User: The target is an acylphosphatase from Bacillota, with this sequence: MVLRYHMLVSGLVQGVGFRYFVWQNALRLHLTGWVKNLDSGDVELEAEGPADQLDTFIKQVEKGSRFSRVEFVKVDAIEPTHSHSFEILN

The binder is a nanobody, numbered sequentially rather than by an antibody scheme, and it starts as: QVQLVESGGALVQPGGSLRLSCAASGFTVSTNDMRWYRQAPGKEREWVAGMYVGINYPSYEDSVKGRFTISRDDARNTVYLQMNSLKPEDTAVYYCNVFIGKSYWGQGTQVTVSS

This is the structural model for those sequences.
């Protein structure tokens, strides 16, 4: 069963390679979607795939990359869009 | 005023169990994502478990999955962390967290697992 999550990530997450970290993990887990920086300093993303892989993905986002500090992750289920790639949008 | 107060930390032998509580005020736990973190001596604070209102299940850090369970009591406005099969590596100060415009943290509760 394919699920899609919208996630909002706050903390020291811009300018530290965090979007690339998210992209690498999404590809490793065969998830599709996108990630982008927001003007607020937060990172916004959507990820789509099997529930097991999304669980692992949330875990990795909460841990963050070596140079980031994740302070908050909001996760919401949304309708799948049947996307085919994972993109860094900005 | 948003406040979080953790309790239930104790000294326990390996293999033991503890239940931590996070009493919340100034907001409703049932409508906000709640998380547990821990900080071991000399280490940075790390995420342990999350309860996300937008999805049907909690998520856990690998080393605690299957041993720890996050839950909540909406009537008491309290979040729990049930910790089973405790190991010395679980020794840390445990914090709960909510984000409402910014992160709010409790004072933490000390869990010590000694062999």
């Amino acid at each position: 069963m394919v699920l899609r999550y919208h996630m909002l990530v706050s903390g020291l997450v811009q300018g530290v390679g965090f979007r690339y970290f998210v992209w690498q993990n999404a590809l490793r887990l065969h998830l599709t979607g996108w990630v982008k920086n927001l003007d607020s300093g937060d990172v916004e993303l959507e990820a789509e795939g099997p529930a097991d892989q999304l669980d692992t993905f949330i875990k990795q986002v909460e841990k963050g990359s070596r140079f980031s500090r994740v302070e908050f992750v909001k996760v919401d289920a949304i309708e799948p869009t049947h996307s085919h790639s994972f993109e860094i949008l900005n | 005023q948003v406040q979080l107060v953790e309790s239930g930390g104790a000294l326990v032998q390996p293999g033991g169990s503890l239940r931590l509580s996070c009493a919340a005020s100034g907001f409703t736990v049932s409508t906000n994502d709640m998380r547990w973190y821990r900080q071991a001596p000399g280490k940075e604070r790390e995420w342990v478990a999350g309860m996300y209102v937008g999805i049907n299940y909690p998520s856990y850090e690998d080393s605690v999955k299957g041993r720890f369970t996050i839950s909540r009591d909406d009537a008491r406005n309290t979040v729990y962390l049930q910790m089973n099969s405790l190991k010395p590596e679980d020794t840390a100060v445990y914090y709960c967290n909510v984000f409402i415009g910014k992160s709010y943290w409790g004072q933490g509760t000390q869990v010590t697992v000694s062999s």

How does it sit on the target?

Reply: The predictions give it no reliable position, so none of its residues has a known partner. All structures and binding changes here are computed, not measured in a lab. Each trial mutates the working design, meaning the best nanobody so far.

User: What does Gly54→Met do in CDR2?

Reply: Gly54 has no assignable contacts, and the mutant is predicted to bind worse. Methionine adds a flexible, nonpolar side chain, but the nanobody still finds no definite placement.

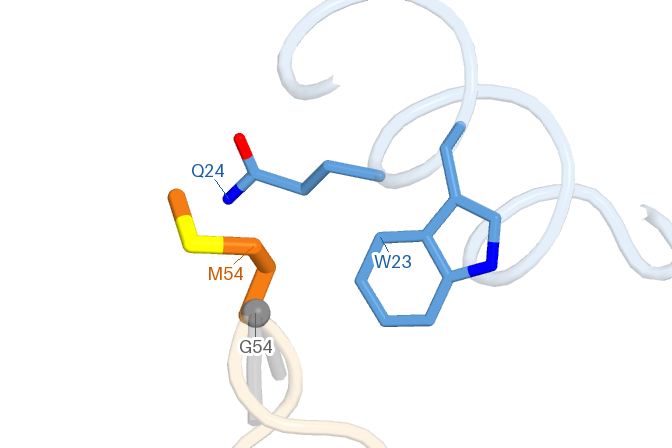
Gly54→Met near target Trp23 and Gln24, with the old binder laid onto the new pose, the old side chain gray, the new one orange and target residues blue. Here and below, any dashes link polar atoms that lie close in one sampled model; only those that persist from model to model count as bonds in the text.

User: And Asp33→Gln in CDR1?

Reply: Asp33 has no established partner either. Swapping its negative charge for a longer, neutral amide is predicted to destabilize the complex. The pose remains too uncertain to show why.

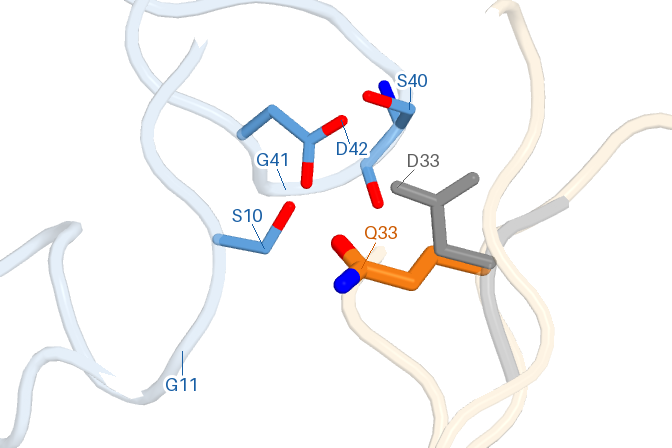
Asp33→Gln near target Ser10, Ser40 and Asp42, with the old binder laid onto the new pose.

User: What about Gly54→Asp + Phe99→Tyr?

Reply: Neither Gly54 nor Phe99, in CDR3, has a dependable contact. With both changed, the nanobody is predicted to bind worse. No clear interface emerges, and the effects of the added charge and hydroxyl cannot be separated.

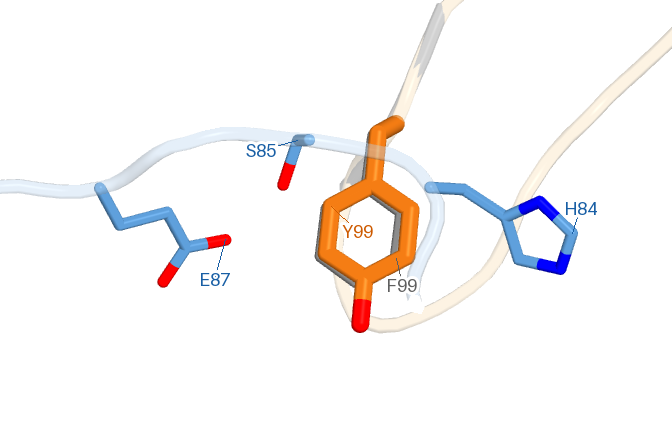
Phe99→Tyr near target His84, Ser85 and Glu87, with the old binder laid onto the new pose.

User: How does Asp33→Asn + Ser103→Ala fare?

Reply: The partners of Asp33 and of Ser103, in CDR3, are unknown. Together the mutations are predicted to destabilize the complex, and the nanobody's position stays unresolved.

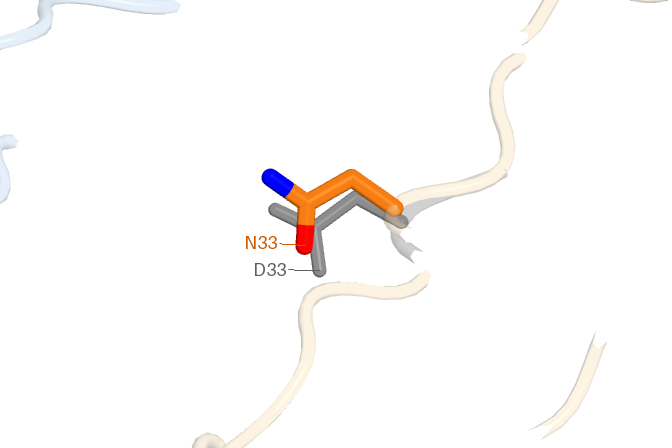
Asp33→Asn, with the old binder laid onto the new pose and no target residue close enough to draw.

User: What happens with Tyr57→Leu in CDR2?

Reply: Tyr57 cannot be placed against the target, and with leucine the nanobody is predicted to bind about as well as before. There is still no trustworthy pose, so the starting sequence remains the working design.

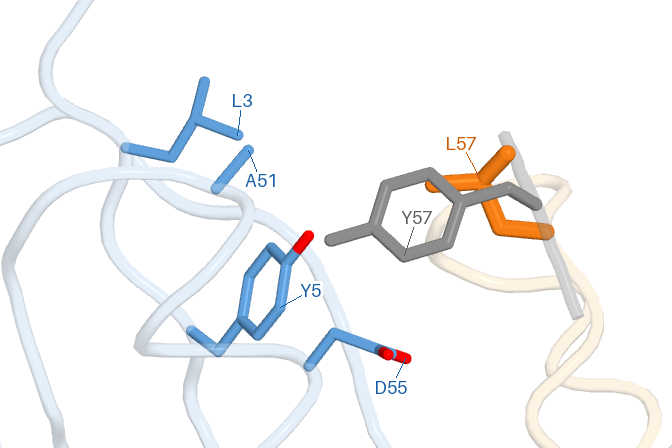
Tyr57→Leu near target Leu3, Tyr5, Ala51 and Asp55.

User: And Asp33→Gln + Gly54→Met + Asn97→Gly + Phe99→Tyr?

Reply: None of these residues, including Asn97 in CDR3, has a defined contact beforehand. The combination is predicted to bind better and becomes the working design.

The nanobody now settles against the target's strands. Its Gln33 lies against target Lys74 and Val75 and hydrogen-bonds to the Val75 backbone. Met54 rests on target Ala77, and Gly97 grazes target Phe72. Tyr99 covers target Leu8, Ser10 and Phe72 and hydrogen-bonds to target Asp42.

An amide suits exposed strand backbone, and a ring suits the nonpolar patch beside it. Since Gln33 and Met54 each fared worse alone, the mutations may depend on one another, but none can be credited individually.

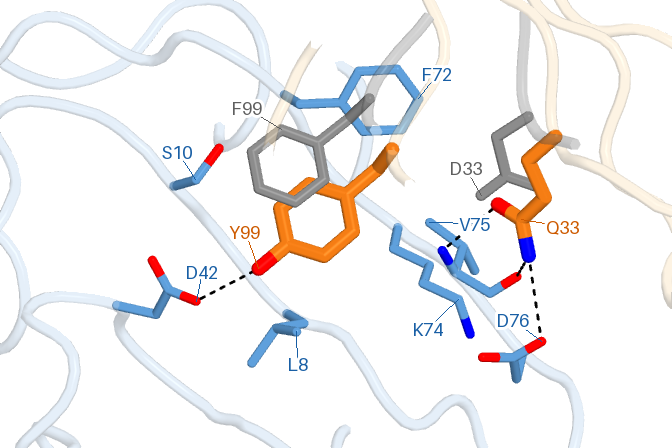
Asp33→Gln and Phe99→Tyr with target Leu8, Ser10, Asp42, Phe72, Lys74, Val75 and Asp76.

User: What does Ile55→Phe + Tyr99→Asp do?

Reply: Ile55, in CDR2, leans on target Tyr5, while Tyr99 covers the patch around target Leu8 and Phe72. The pair is predicted to destabilize the complex greatly, and the defined pose disappears. A short, charged aspartate probably replaces the ring poorly, though the bulkier Phe55 could also contribute.

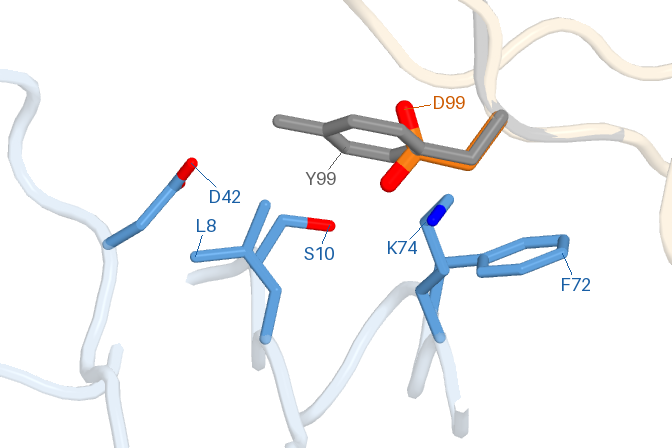
Tyr99→Asp laid onto the earlier design's pose, with target Leu8, Ser10, Asp42, Phe72 and Lys74.

User: What about Tyr99→Glu alone?

Reply: Tyr99 again starts out against target Leu8, Ser10 and Phe72, bonded to target Asp42. The mutant is predicted to bind much worse and has no reliable placement. This isolates position 99: glutamate likely leaves the nonpolar patch poorly covered while bringing a like charge near target Asp42.

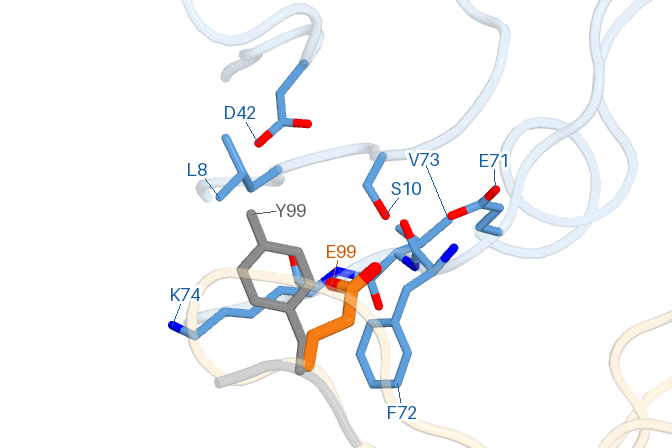
Tyr99→Glu laid onto the earlier design's pose, with target Leu8, Ser10, Asp42, Phe72 and Lys74.

User: And Tyr52→Phe in CDR2?

Reply: Tyr52 sits against target Val75. Removing its hydroxyl is predicted to destabilize the complex, and the pose becomes uncertain. The hydroxyl appears to matter, although it has no hydrogen bond to the target in this working design, so the contacts leave the result unexplained.

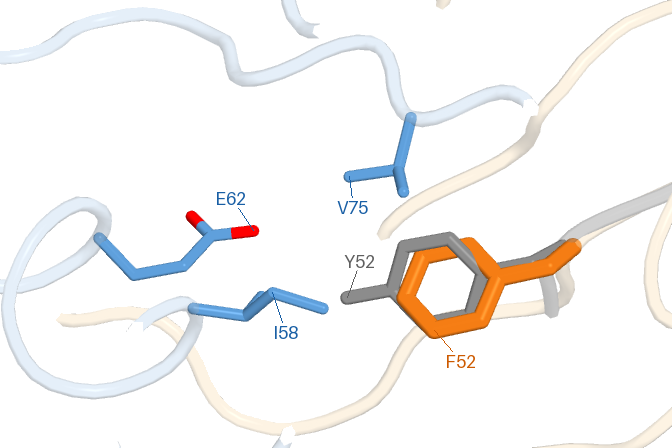
Tyr52→Phe with target Ile58, Glu62 and Val75.

User: What comes of Met54→Gly + Gly97→Asn + Tyr99→Phe + Lys102→Pro?

Reply: Met54 touches target Ala77, Gly97 brushes target Phe72, and Tyr99 holds its patch and its bond to target Asp42. Lys102, in CDR3, has no lasting contact. This variant is predicted to bind far worse, with no settled pose. It restores three starting residues and adds a proline that could reshape the loop, so the cause cannot be narrowed down.

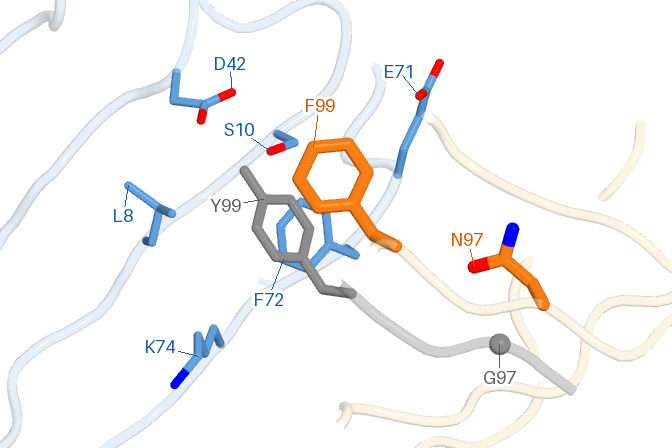
Tyr99→Phe and Gly97→Asn with target Leu8, Ser10, Asp42, Glu71, Phe72 and Lys74.

User: What does Arg35→Leu do in CDR1?

Reply: Arg35 forms a salt bridge with target Glu62, lies against target Phe72 and hydrogen-bonds to the backbone of target Val73. With leucine, the complex is predicted to be about as stable, and the working design stays.

Leu35 keeps only the contact with target Phe72. However, Gln33 takes over the bond to the target's Val73 backbone, and Tyr99 gains contact with target Lys74. These gains may offset the lost salt bridge.

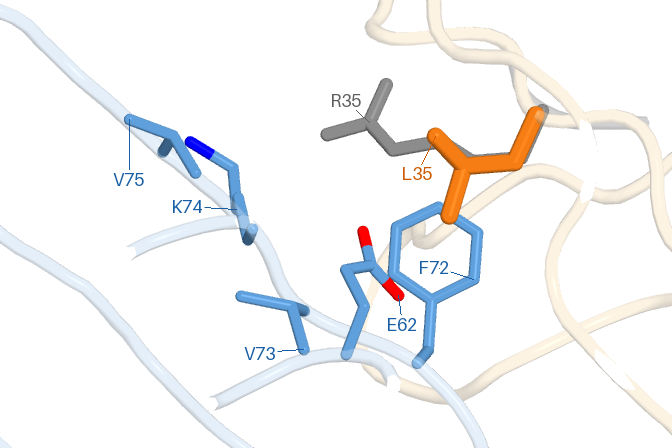
Arg35→Leu with target Glu62, Phe72, Val73, Lys74 and Val75.

User: And Arg35→Thr + Tyr57→Leu?

Reply: Arg35 engages target Glu62, Phe72 and Val73, whereas Tyr57 only skims target Tyr5 and Asp55. This pair is predicted to stabilize the complex greatly, and both mutations join the working design.

Thr35 rests on target Phe72, and Leu57 has no persistent contact. New hydrogen bonds link the nanobody's Gln33 to the target's Val73 backbone, its Trp47 to target Glu62, and its Ser59 to target Asp55. Smaller side chains may let these neighbors approach more closely. Leu57 made no difference in the unplaced starting design, but that does not isolate Thr35 here.

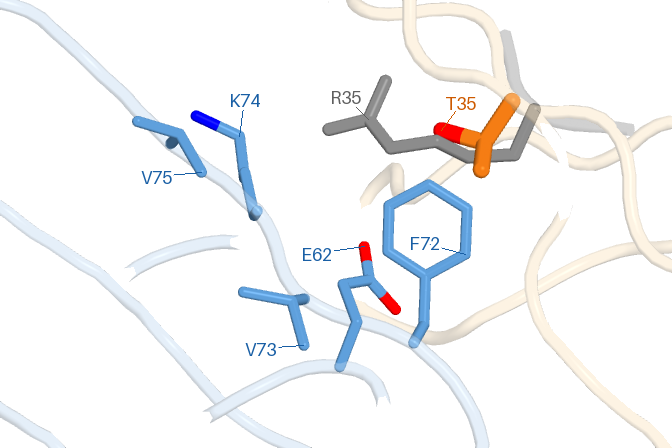
Arg35→Thr with target Glu62, Phe72, Val73, Lys74 and Val75.

User: What about Pro58→Thr in CDR2?

Reply: Pro58 makes no consistent contact with the target. The mutant is predicted to bind much better and becomes the working design.

Thr58 has no steady contact either, but the interface shifts. The nanobody's Tyr37 and Tyr52 now hydrogen-bond to target Glu62 in place of Trp47, and Tyr52 also meets target Ile58. Gln33 loses its contact with target Lys74, and Tyr37 its contact with target Phe72. Removing proline's backbone constraint plausibly lets CDR2 sit better against the target's helix.

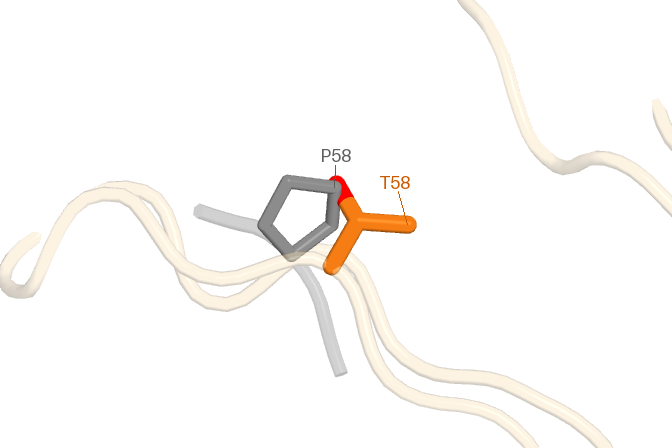
Pro58→Thr, with no target residue close enough to draw.

User: How does Gly97→Ile + Tyr99→Val fare?

Reply: Gly97 is at the edge of target Phe72, and Tyr99 now spans target Leu8, Phe72 and Lys74. The variant is predicted to bind worse.

Ile97 finds no stable partner, and Val99 keeps target Phe72 and Lys74 but misses target Leu8. Gln33 regains target Lys74, yet both it and Thr35 leave target Phe72, and the nanobody's Arg45 loses its bond to the target's Glu71 backbone. Valine may be too short, isoleucine may crowd its neighbors, or both.

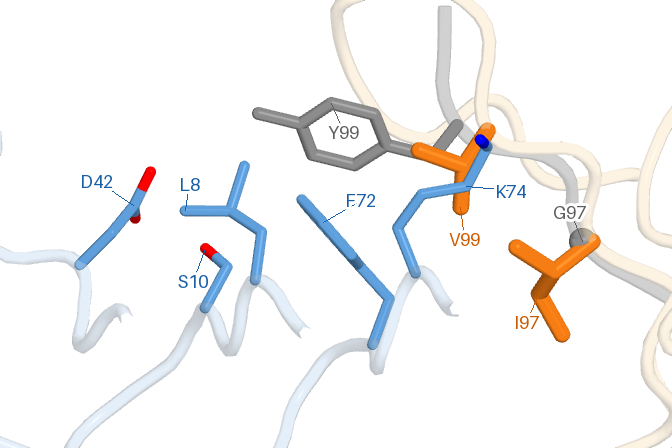
Tyr99→Val and Gly97→Ile with target Leu8, Ser10, Asp42, Phe72 and Lys74.

User: And Gln33→Thr + Leu57→Trp + Val98→Tyr + Tyr99→Arg?

Reply: Gln33 touches target Phe72 and bonds to the backbone of target Val73 and Val75. Leu57 now meets target Asp55, Val98 in CDR3 grazes target Phe72, and Tyr99 covers its usual patch. The set is predicted to destabilize the complex severely, leaving no clear pose. Threonine may be too short for the backbone bonds, arginine may be repelled by target Lys74, and the added rings may not fit. Their effects cannot be separated.

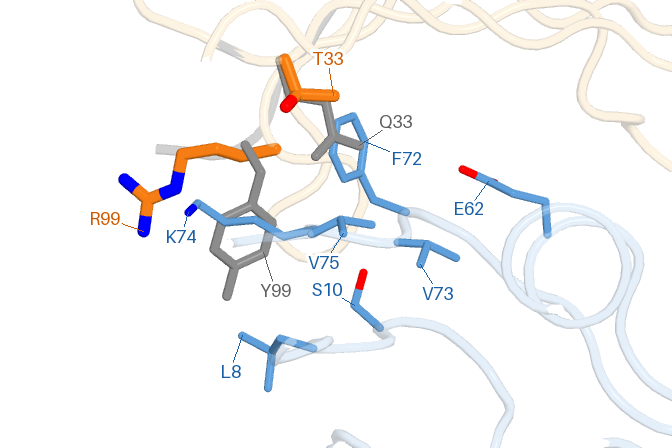
Tyr99→Arg and Gln33→Thr laid onto the earlier design's pose, with target Leu8, Phe72, Val73, Lys74 and Val75.

User: What does Tyr99→Phe do on its own?

Reply: Tyr99 lies across target Leu8, Phe72 and Lys74, no longer bonded to target Asp42. Predicted binding is essentially unchanged, so the working design keeps tyrosine. Phe99 touches the same residues, suggesting that the ring does the work in this design and the hydroxyl is dispensable.

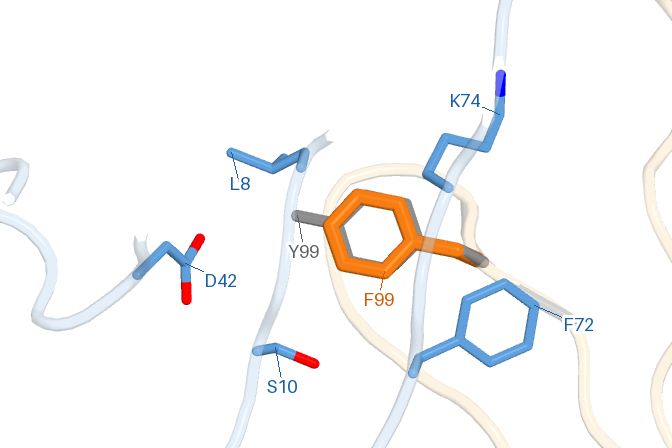
Tyr99→Phe with target Leu8, Ser10, Asp42, Phe72 and Lys74.

User: What about Tyr52→His?

Reply: Tyr52 contacts target Ile58 and Val75 and hydrogen-bonds to target Glu62. With histidine, the nanobody is predicted to bind far worse.

His52 keeps that bond and touches target Ile58, Glu62 and Val73, but loses target Val75. Tyr37, Leu57 and Ser59 gain contacts with target Glu71, Ile58 and Lys59, respectively. Meanwhile Gln33 loses target Phe72 and the Val73 backbone, and Tyr37 loses its bond to target Glu62. The shorter ring may pull the interface out of register. Together with the phenylalanine result, this suggests that both tyrosine's reach and its hydroxyl matter.

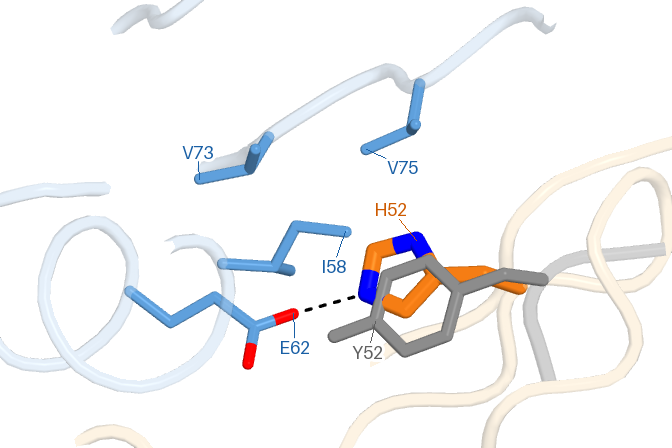
Tyr52→His with target Ile58, Glu62, Val73 and Val75.

User: Which design is best overall?

Reply: It carries Asp33→Gln + Arg35→Thr + Gly54→Met + Tyr57→Leu + Pro58→Thr + Asn97→Gly + Phe99→Tyr. It has a well-defined modelled interface and is predicted to bind much better than the start.

Its sequence is: QVQLVESGGALVQPGGSLRLSCAASGFTVSTNQMTWYRQAPGKEREWVAGMYVMINLTSYEDSVKGRFTISRDDARNTVYLQMNSLKPEDTAVYYCGVYIGKSYWGQGTQVTVSS

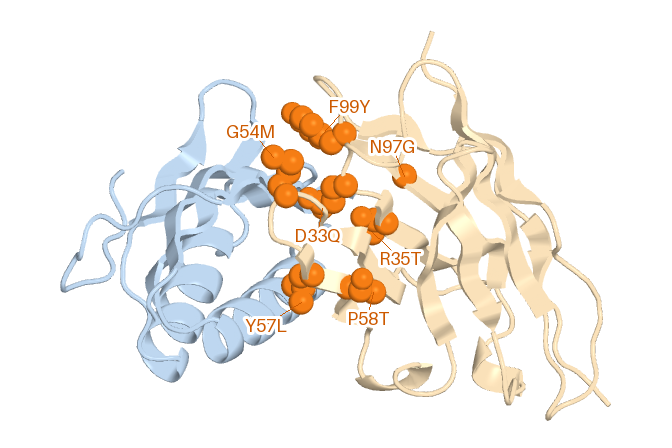
The whole final complex, with the target pale blue, the binder pale orange and side chains that differ from the start as orange spheres.

User: So what does this target want from a binder?

Reply: The predictions favor covering target Phe72 while satisfying the nearby strand backbone. Gln33, Thr35, Tyr99, Ser103 and Trp105 of the nanobody surround that ring. Position 99 suits an aromatic side chain, either tyrosine or phenylalanine, and position 33 suits an amide long enough to reach the backbone of target Val73 and Val75. Nonpolar Ile55 lies against target Tyr5 and Val75 through Ala77.

On the helix side, the predictions favor tyrosine at 52, bonding to target Glu62 alongside Tyr37. The framework contributes too: Trp47 rests on target Lys59 and Glu62, Tyr37 and Arg45 bond to the target's Glu71 backbone, and Glu44 and Asp62 form salt bridges with target Arg69 and Lys59, respectively.

Threonine is favored over proline at 58. Compact residues at 35 and 97 also appear suitable, though their gains came only in combinations. The predictions argue against charge at 99, most clearly glutamate, and against replacing Tyr52 with phenylalanine or histidine.